Target, a PIN domain nuclease: MRFLLDTHAFLWWMNDNKRLSDTVRFQIIAAEATFVSAATAWEIATKFRLGKLPEAAAFAHELPARIEAVGFNELAVTVAHGQLAGELHGAPADPFDRMLIAQARLEGLTLISNEALFDMHGIDRLW

Starting minibinder: SAREEFEKLSKDELWELLSKLRAARIRTKKALAKAGGKSEELRAEVEEIDQEIAVAKEVLKKKMQ

Computed backbone of the complex, before any changes:
């Protein structure tokens, strides 16, 4: 399986937070590939700059290198990703979450997220 | 053998090994893309890394049971 991490899952991985269980951690490291979106990088950098994400201090300024070092792949945002994210009907309102849903659908990725609400958009989700 | 060496590692050491192998895989695949996909040496290196990853995953899974 090929995974896309939501922003919380990525933060919990980077900080060894137990909200991300050992079972899910094993599935992430056992996957064919695990991706981190440029949208997650934008969200983290924005929130860190605003003082709203102090737990990212160790990696917020070096995200490309840190993503590679933990064995994750970068996922770029395309025009098609942006269009679908804008077209989704209903929740969530958060543009970063909408982008992750769109990318998971268009790239055929399983989204690692504890947000059951995202299931309404026809994605595969693992938690 | 790689399996014999990996079986001597703790769960924490295997997690670290897998992270390093997956990072090396990414760097090697980036280098292969820069070569236009045409380096037999880089392709062979990716295959070796993939074999080590597969073995390390099996060993770690067993230790987590």

All structures and effects on binding described here were predicted from computer models, not measured.

## Mutant 1: Arg27 to glutamate

The first mutant had glutamate in place of Arg27, a residue in the binder's second helix that rested against the target's Glu68. The replacement was predicted to weaken binding greatly, so the starting design remained the template, the best design so far and the basis for the next mutant.

The mutant could not be positioned reliably on the target, leaving no new contacts to read. Putting a negative charge beside Glu68, where there had been a positive one, probably caused repulsion.

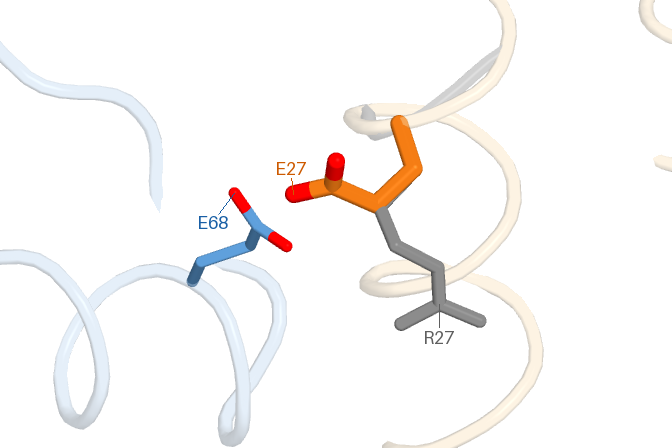
Glutamate in place of Arg27, overlaid on the earlier design's pose near Glu68, with the old side chain gray, the new one orange and the target blue. Each close-up shows one of several predicted models, with close polar atoms joined by dashes; the text goes by what most predictions agree on, which may be fewer bonds.

## Mutant 2: Arg22 to phenylalanine

Phenylalanine went in place of the binder's Arg22, also in the second helix. The arginine lay against the target's Ile29 and hydrogen-bonded to the backbone of Ile29 and Ala31. For this variant, the predicted affinity declined steeply, and the template was kept.

Again, no trustworthy arrangement of the complex emerged. Arginine can donate hydrogen bonds to backbone carbonyls where a target helix ends, and a phenyl ring cannot. Losing those bonds likely removed an anchor.

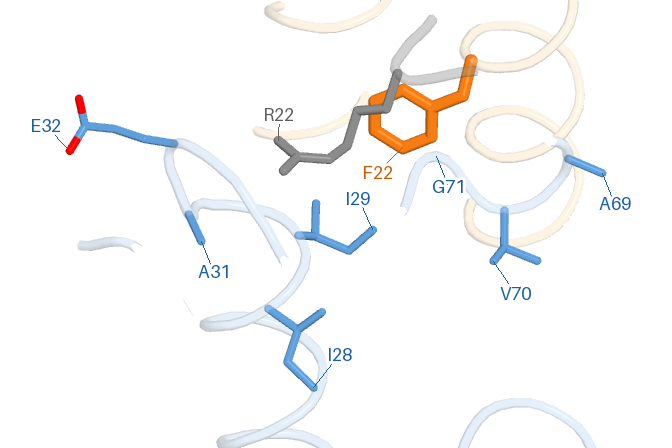
Phenylalanine in place of Arg22, with the target's Ile28, Ile29, Ala31, Glu32 and Ala69 to Gly71.

## Mutant 3: Trp15 to arginine

Arginine was put in place of Trp15, early in the binder's second helix, where the indole ring covered the target's Arg25, Phe26 and Ile29. Basically, the replacement moved predicted binding neither up nor down, and it was not adopted.

Arg15 touched only Ile29. Its long carbon stem may have partly stood in for the ring, although the contacts did not explain why giving up Arg25 and Phe26 cost so little.

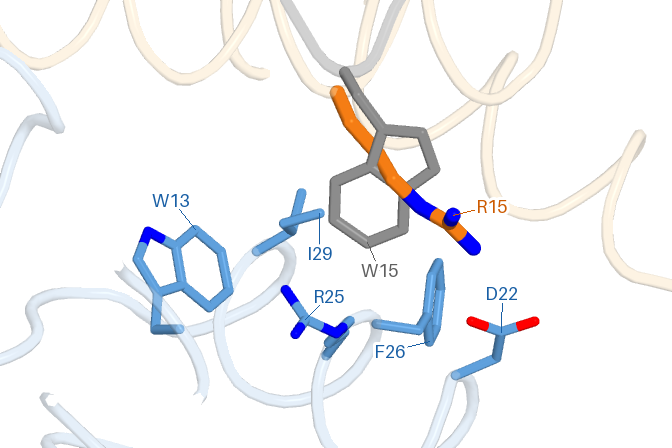
Arginine in place of Trp15, with the target's Trp13, Asp22, Arg25, Phe26 and Ile29.

## Mutant 4: Leu60 to aspartate

This mutant carried aspartate in place of Leu60, which reached from the binder's third helix to the target's Phe26. As a result, the computed affinity decreased sharply, and the template stayed as it was.

The binder's placement on the target became uncertain. A short, charged side chain is a poor partner for an aromatic ring, and burying it would be costly. Aspartate also forms helices less readily than leucine, which may have added to the loss.

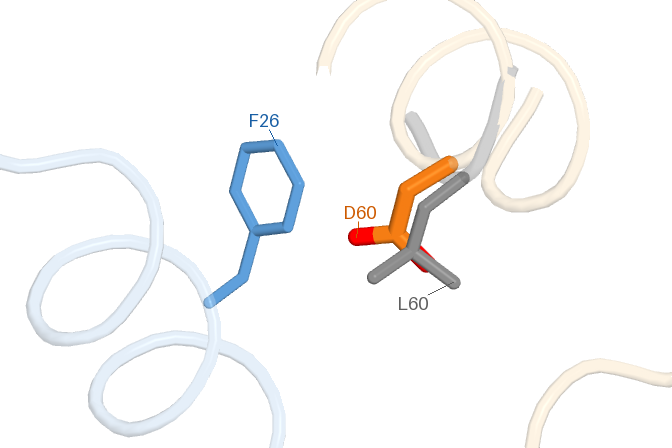
Aspartate in place of Leu60, overlaid on the earlier design's pose beside the target's Phe26.

## Mutant 5: Ser19 to threonine

Threonine took the place of Ser19 in the binder's second helix. The serine only grazed the target's Ile29, Ala69, Val70 and Gly71. The binder with threonine was a stronger predicted hit than the template and became the new template.

Thr19 settled against the target's Val70. Threonine keeps the hydroxyl of serine and adds a methyl group, which plausibly filled a small gap beside this nonpolar side chain.

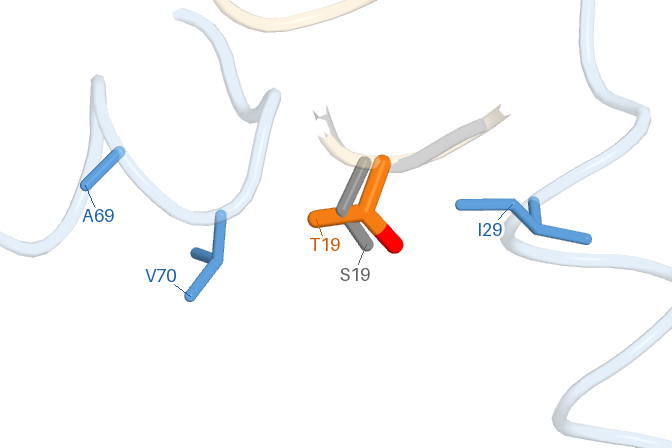
Threonine in place of Ser19, with the target's Ile29, Ala69 and Val70.

## Mutant 6: Phe6 to tyrosine

Tyrosine was tried in place of Phe6, which sat in the binder's first helix and had no lasting contact with the target. With this replacement, the template was expected to be roughly matched as a binder, and the phenylalanine stayed.

Tyr6 did not engage the target either. The added hydroxyl was presumably too far from the interface to matter.

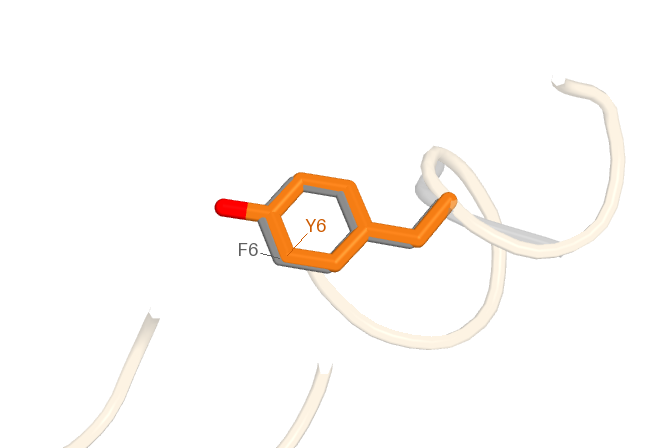
Tyrosine in place of Phe6, with no target residue near enough to be drawn.

## Mutant 7: Ile26 to threonine

Here threonine stood in place of Ile26, which extended from the binder's second helix to the target's Glu68, Gly71, Phe72 and Asn73. The replacement weakened predicted binding and was dropped.

Thr26 touched only Gly71 and hydrogen-bonded to its backbone. Elsewhere, the binder gained contacts from Trp15 to the target's Asp22 and from Lys57 to Phe26, plus a hydrogen bond from its own Arg25 to the backbone of the target's Glu32. However, the binder's Ala23 left the target's Ala69, Arg27 left Glu68, and Lys30 lost its salt bridge to Glu68. The binder appeared to have shifted, and the loosened hold around Glu68 probably outweighed the gains.

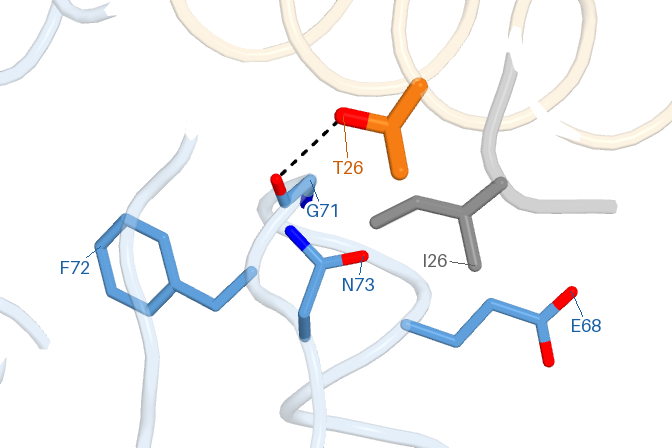
Threonine in place of Ile26, with the target's Glu68, Gly71, Phe72 and Asn73.

## Mutant 8: Trp15 to phenylalanine

Phenylalanine was placed at the binder's position 15, where the template's tryptophan touched the target's Trp13, Arg25, Phe26 and Ile29. For the phenylalanine variant, the modelled affinity improved, and it became the template, with Thr19 retained.

Phe15 gave up Trp13 but kept the other three partners. The binder's Arg22 also gained a hydrogen bond to the target's Thr34, and its Met64 came against the target's Asp22. The smaller ring may have covered the same nonpolar patch while letting the rest of the binder sit more snugly.

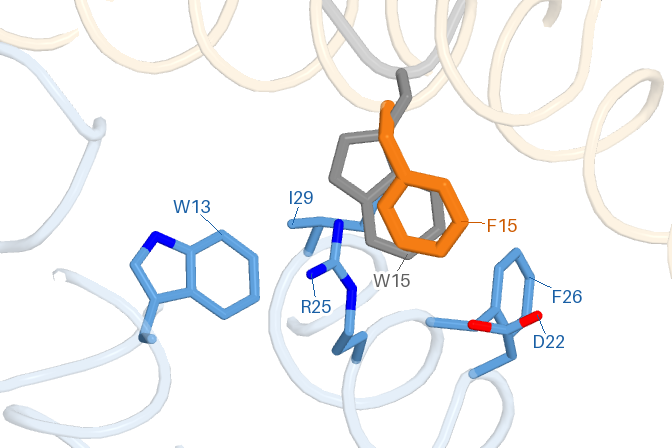
Phenylalanine in place of Trp15, with the target's Trp13, Asp22, Arg25, Phe26 and Ile29.

## Mutant 9: Glu58 to glutamine

Glutamine went in place of Glu58, a residue of the binder's third helix with no regular partner on the target. In essence, this left predicted binding where it was, and the template did not change.

Gln58 likewise stayed clear of the target, so the charge at this position seemed to matter little.

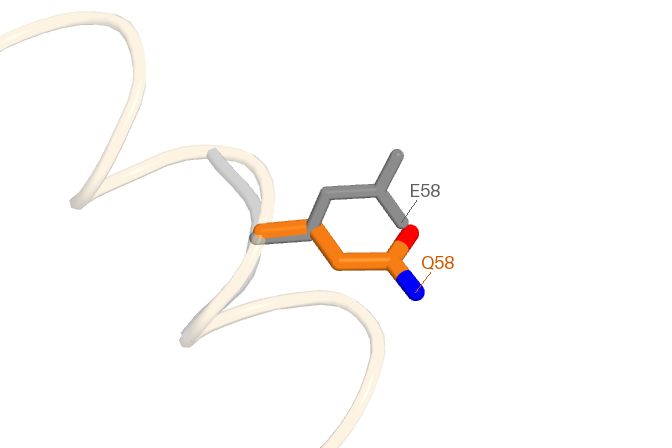
Glutamine in place of Glu58, with no target residue close enough to show.

## Mutant 10: Phe15 to asparagine

This mutant had asparagine in place of the binder's Phe15, whose ring lay on the target's Arg25, Phe26 and Ile29. As a result, the predicted affinity fell a long way, and the template kept its phenylalanine.

Asn15 reached only Ile29. The binder also lost the contacts of Leu18 with the target's Ile29 and of Lys61 with Phe26, along with the hydrogen bond from Arg22 to Thr34. Arginine at position 15 had also touched only Ile29, yet had been tolerated in an earlier template, so polarity alone was an unlikely cause. Asparagine was probably too short to shield the patch and support the neighboring contacts.

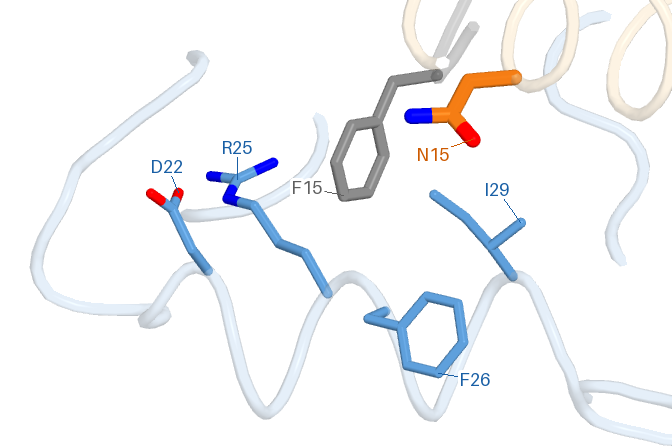
Asparagine in place of Phe15, with the target's Asp22, Arg25, Phe26 and Ile29.

## Mutant 11: Glu16 to aspartate

Aspartate was put in place of Glu16, which lay in the binder's second helix without consistently touching the target. The binder with aspartate was a comparable hit to the template in the predictions, and it was not taken forward.

Asp16 found no partner on the target. Shortening the side chain while keeping its charge apparently left the interface undisturbed.

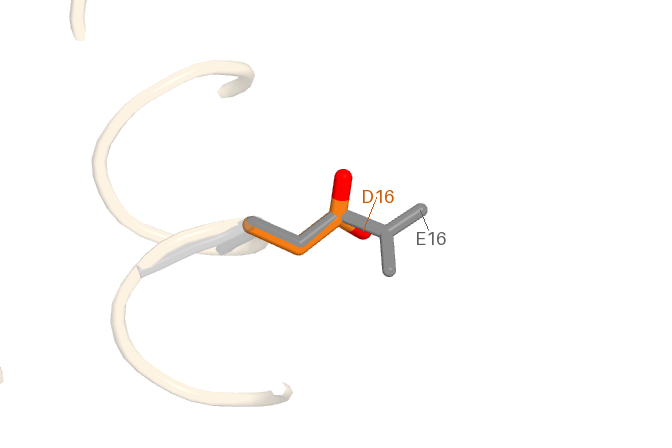
Aspartate in place of Glu16, with no target residue within drawing range.

## Mutant 12: Leu18 to tryptophan

Tryptophan took the place of Leu18, which pressed from the binder's second helix onto the target's Ile29. Set against this mutant, the template was predicted to be by far the better binder, so it was retained.

Trp18 touched the target's Trp13 and Ile29 and hydrogen-bonded to the backbone of Ile29. Meanwhile, the binder's Arg22 lost both its packing and its backbone hydrogen bond with Ile29, as well as its bond to Thr34, and picked up one to the backbone of Glu32. The bulky indole seemed to have displaced the arginine. Extra contacts at one position were likely a poor trade for disturbing that anchor.

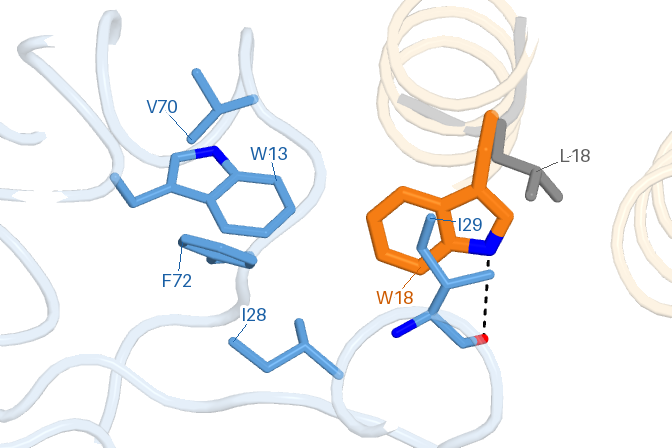
Tryptophan in place of Leu18, with the target's Trp13, Ile28, Ile29, Val70 and Phe72.

## Mutant 13: Lys57 to leucine

Leucine was tried in place of Lys57 in the binder's third helix. The lysine rested on the target's Ala30 and hydrogen-bonded to its backbone. The replacement improved predicted binding and joined Thr19 and Phe15 in the template.

Leu57 nestled against the target's Phe26, Ile29 and Ala30. The lysine's hydrogen bond was gone, as was the one from the binder's Arg22 to Thr34. Burying more of this nonpolar helix face probably repaid both losses, since an exposed hydrogen bond must compete with water and often contributes little.

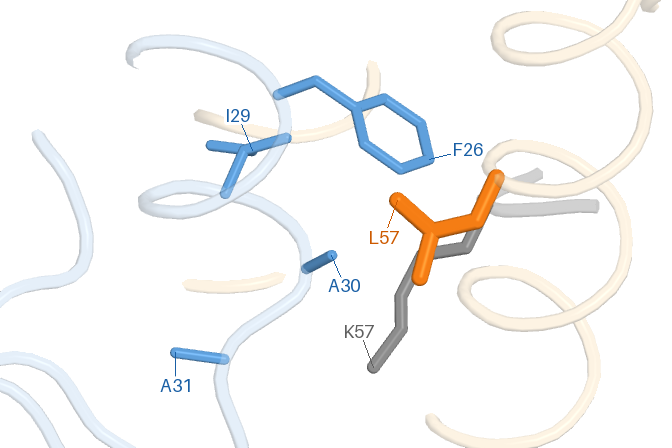
Leucine in place of Lys57, with the target's Phe26, Ile29, Ala30 and Ala31.

## Mutant 14: Leu18 to isoleucine

This mutant carried isoleucine in place of the binder's Leu18, a neighbor of the target's Ile29. For the isoleucine variant, the computed affinity held about steady, and the leucine stayed.

Ile18 made the same contact with Ile29. Taken with the tryptophan mutant, this suggested that the position accepted different branching at a similar size but had little room for bulk.

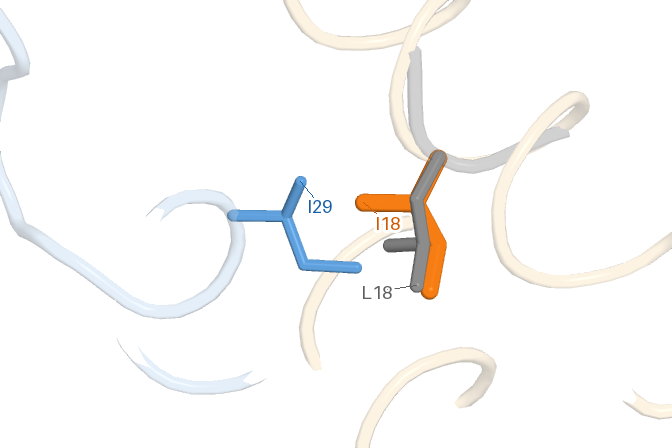
Isoleucine in place of Leu18, beside the target's Ile29.

## Mutant 15: Lys29 to arginine

Arginine went in place of Lys29, a residue in the binder's second helix that had no stable contact with the target. Basically, the replacement did not shift predicted binding, and the template stood.

Arg29 just brushed the target's Glu32. The opposite charges could attract in principle, but the encounter was apparently too glancing to help.

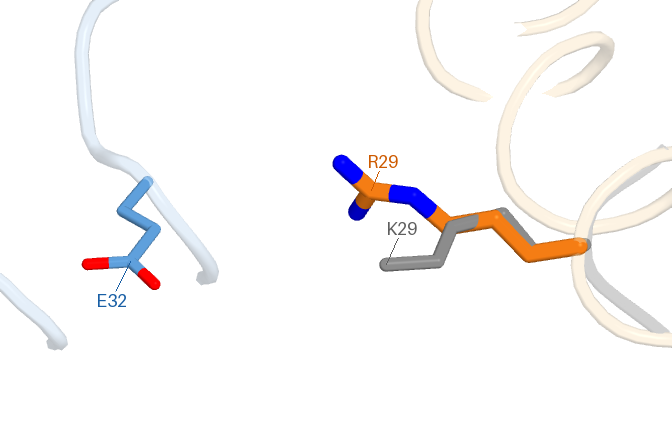
Arginine in place of Lys29, near the target's Glu32.

## Mutant 16: Glu16 to aspartate

Aspartate was again put in place of the binder's Glu16, this time in the template containing Leu57. The glutamate still had no persistent contact with the target. After the replacement, the expected affinity held, and the template was unchanged.

As before, Asp16 stayed off the target, consistent with a position that took little part in the interface.

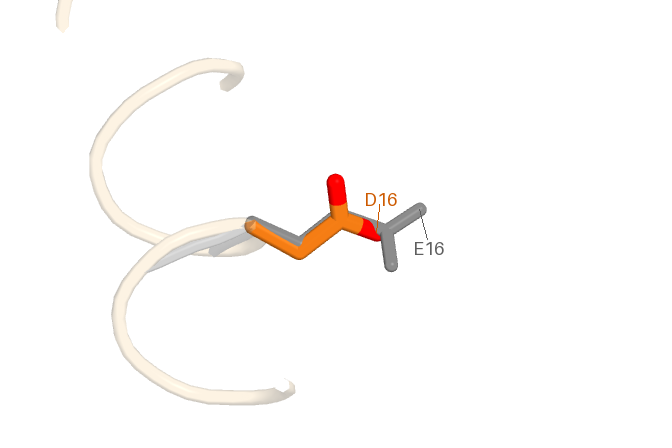
Aspartate in place of Glu16 in the Leu57 template, with no target residue near enough to appear.

## Mutant 17: Ile26 to glutamate

Glutamate stood in place of the binder's Ile26, which in this template touched the target's Glu68, Gly71 and Phe72. The binder with glutamate was predicted to be a hit comparable to the template, and the isoleucine was kept.

Glu26 touched only Gly71, and the binder's Leu57 lost contact with the target's Ile29. The contacts did not explain why this was tolerated, especially with Glu68 nearby. Unlike the threonine mutant, though, this one kept the binder's Arg27 and Lys30 engaged with Glu68, which may have mattered more than the packing at position 26 itself.

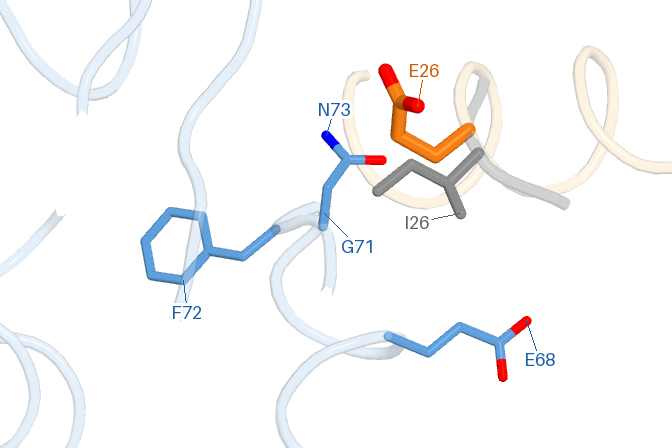
Glutamate in place of Ile26, with the target's Glu68, Gly71, Phe72 and Asn73.

## The resulting design

The best design overall was mutant 13: SAREEFEKLSKDELFELLTKLRAARIRTKKALAKAGGKSEELRAEVEEIDQEIAVALEVLKKKMQ

It had phenylalanine in place of Trp15, threonine in place of Ser19 and leucine in place of Lys57. Its interface was modelled with confidence, and it was predicted to bind far better than the starting design.

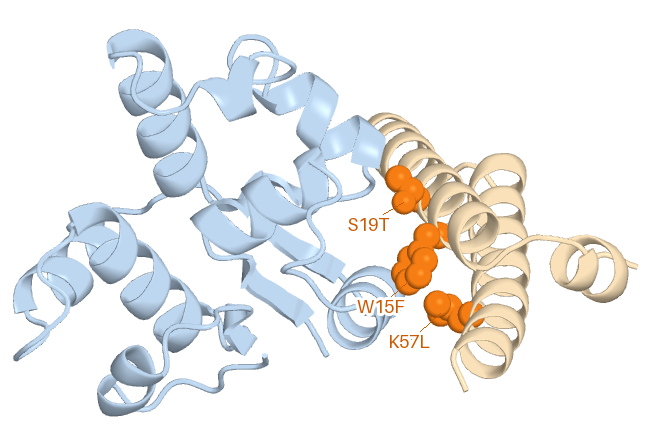
The whole final complex, with the target pale blue, the binder pale orange and the side chains that differ from the start as orange spheres.

## What the target wanted from a binder

The predictions favored nonpolar cover for the target's Phe26, Ile29 and Ala30. On the binder, that meant phenylalanine at 15, leucine or isoleucine at 18, and leucine at 57 and 60. Lys61 and Met64 also lay on Phe26, and Lys11 formed a salt bridge with the target's Asp22, but these positions were not varied.

The models also favored keeping the binder's Arg22 bonded to the backbone of the target's Ile29 and Ala31, and a positive side chain at 27 beside Glu68, which also paired with the binder's Lys30. Threonine at 19 suited the target's Val70. Isoleucine at 26 spanned Glu68, Gly71 and Phe72, although glutamate did about as well.

The predictions argued most strongly against an acid at the binder's position 27 or 60, phenylalanine at 22, a bulky ring at 18 and a short polar side chain at 15, and less strongly against threonine at 26. Conservative replacements at 6, 16, 29 and 58, which had little or no contact with the target, made no appreciable predicted difference.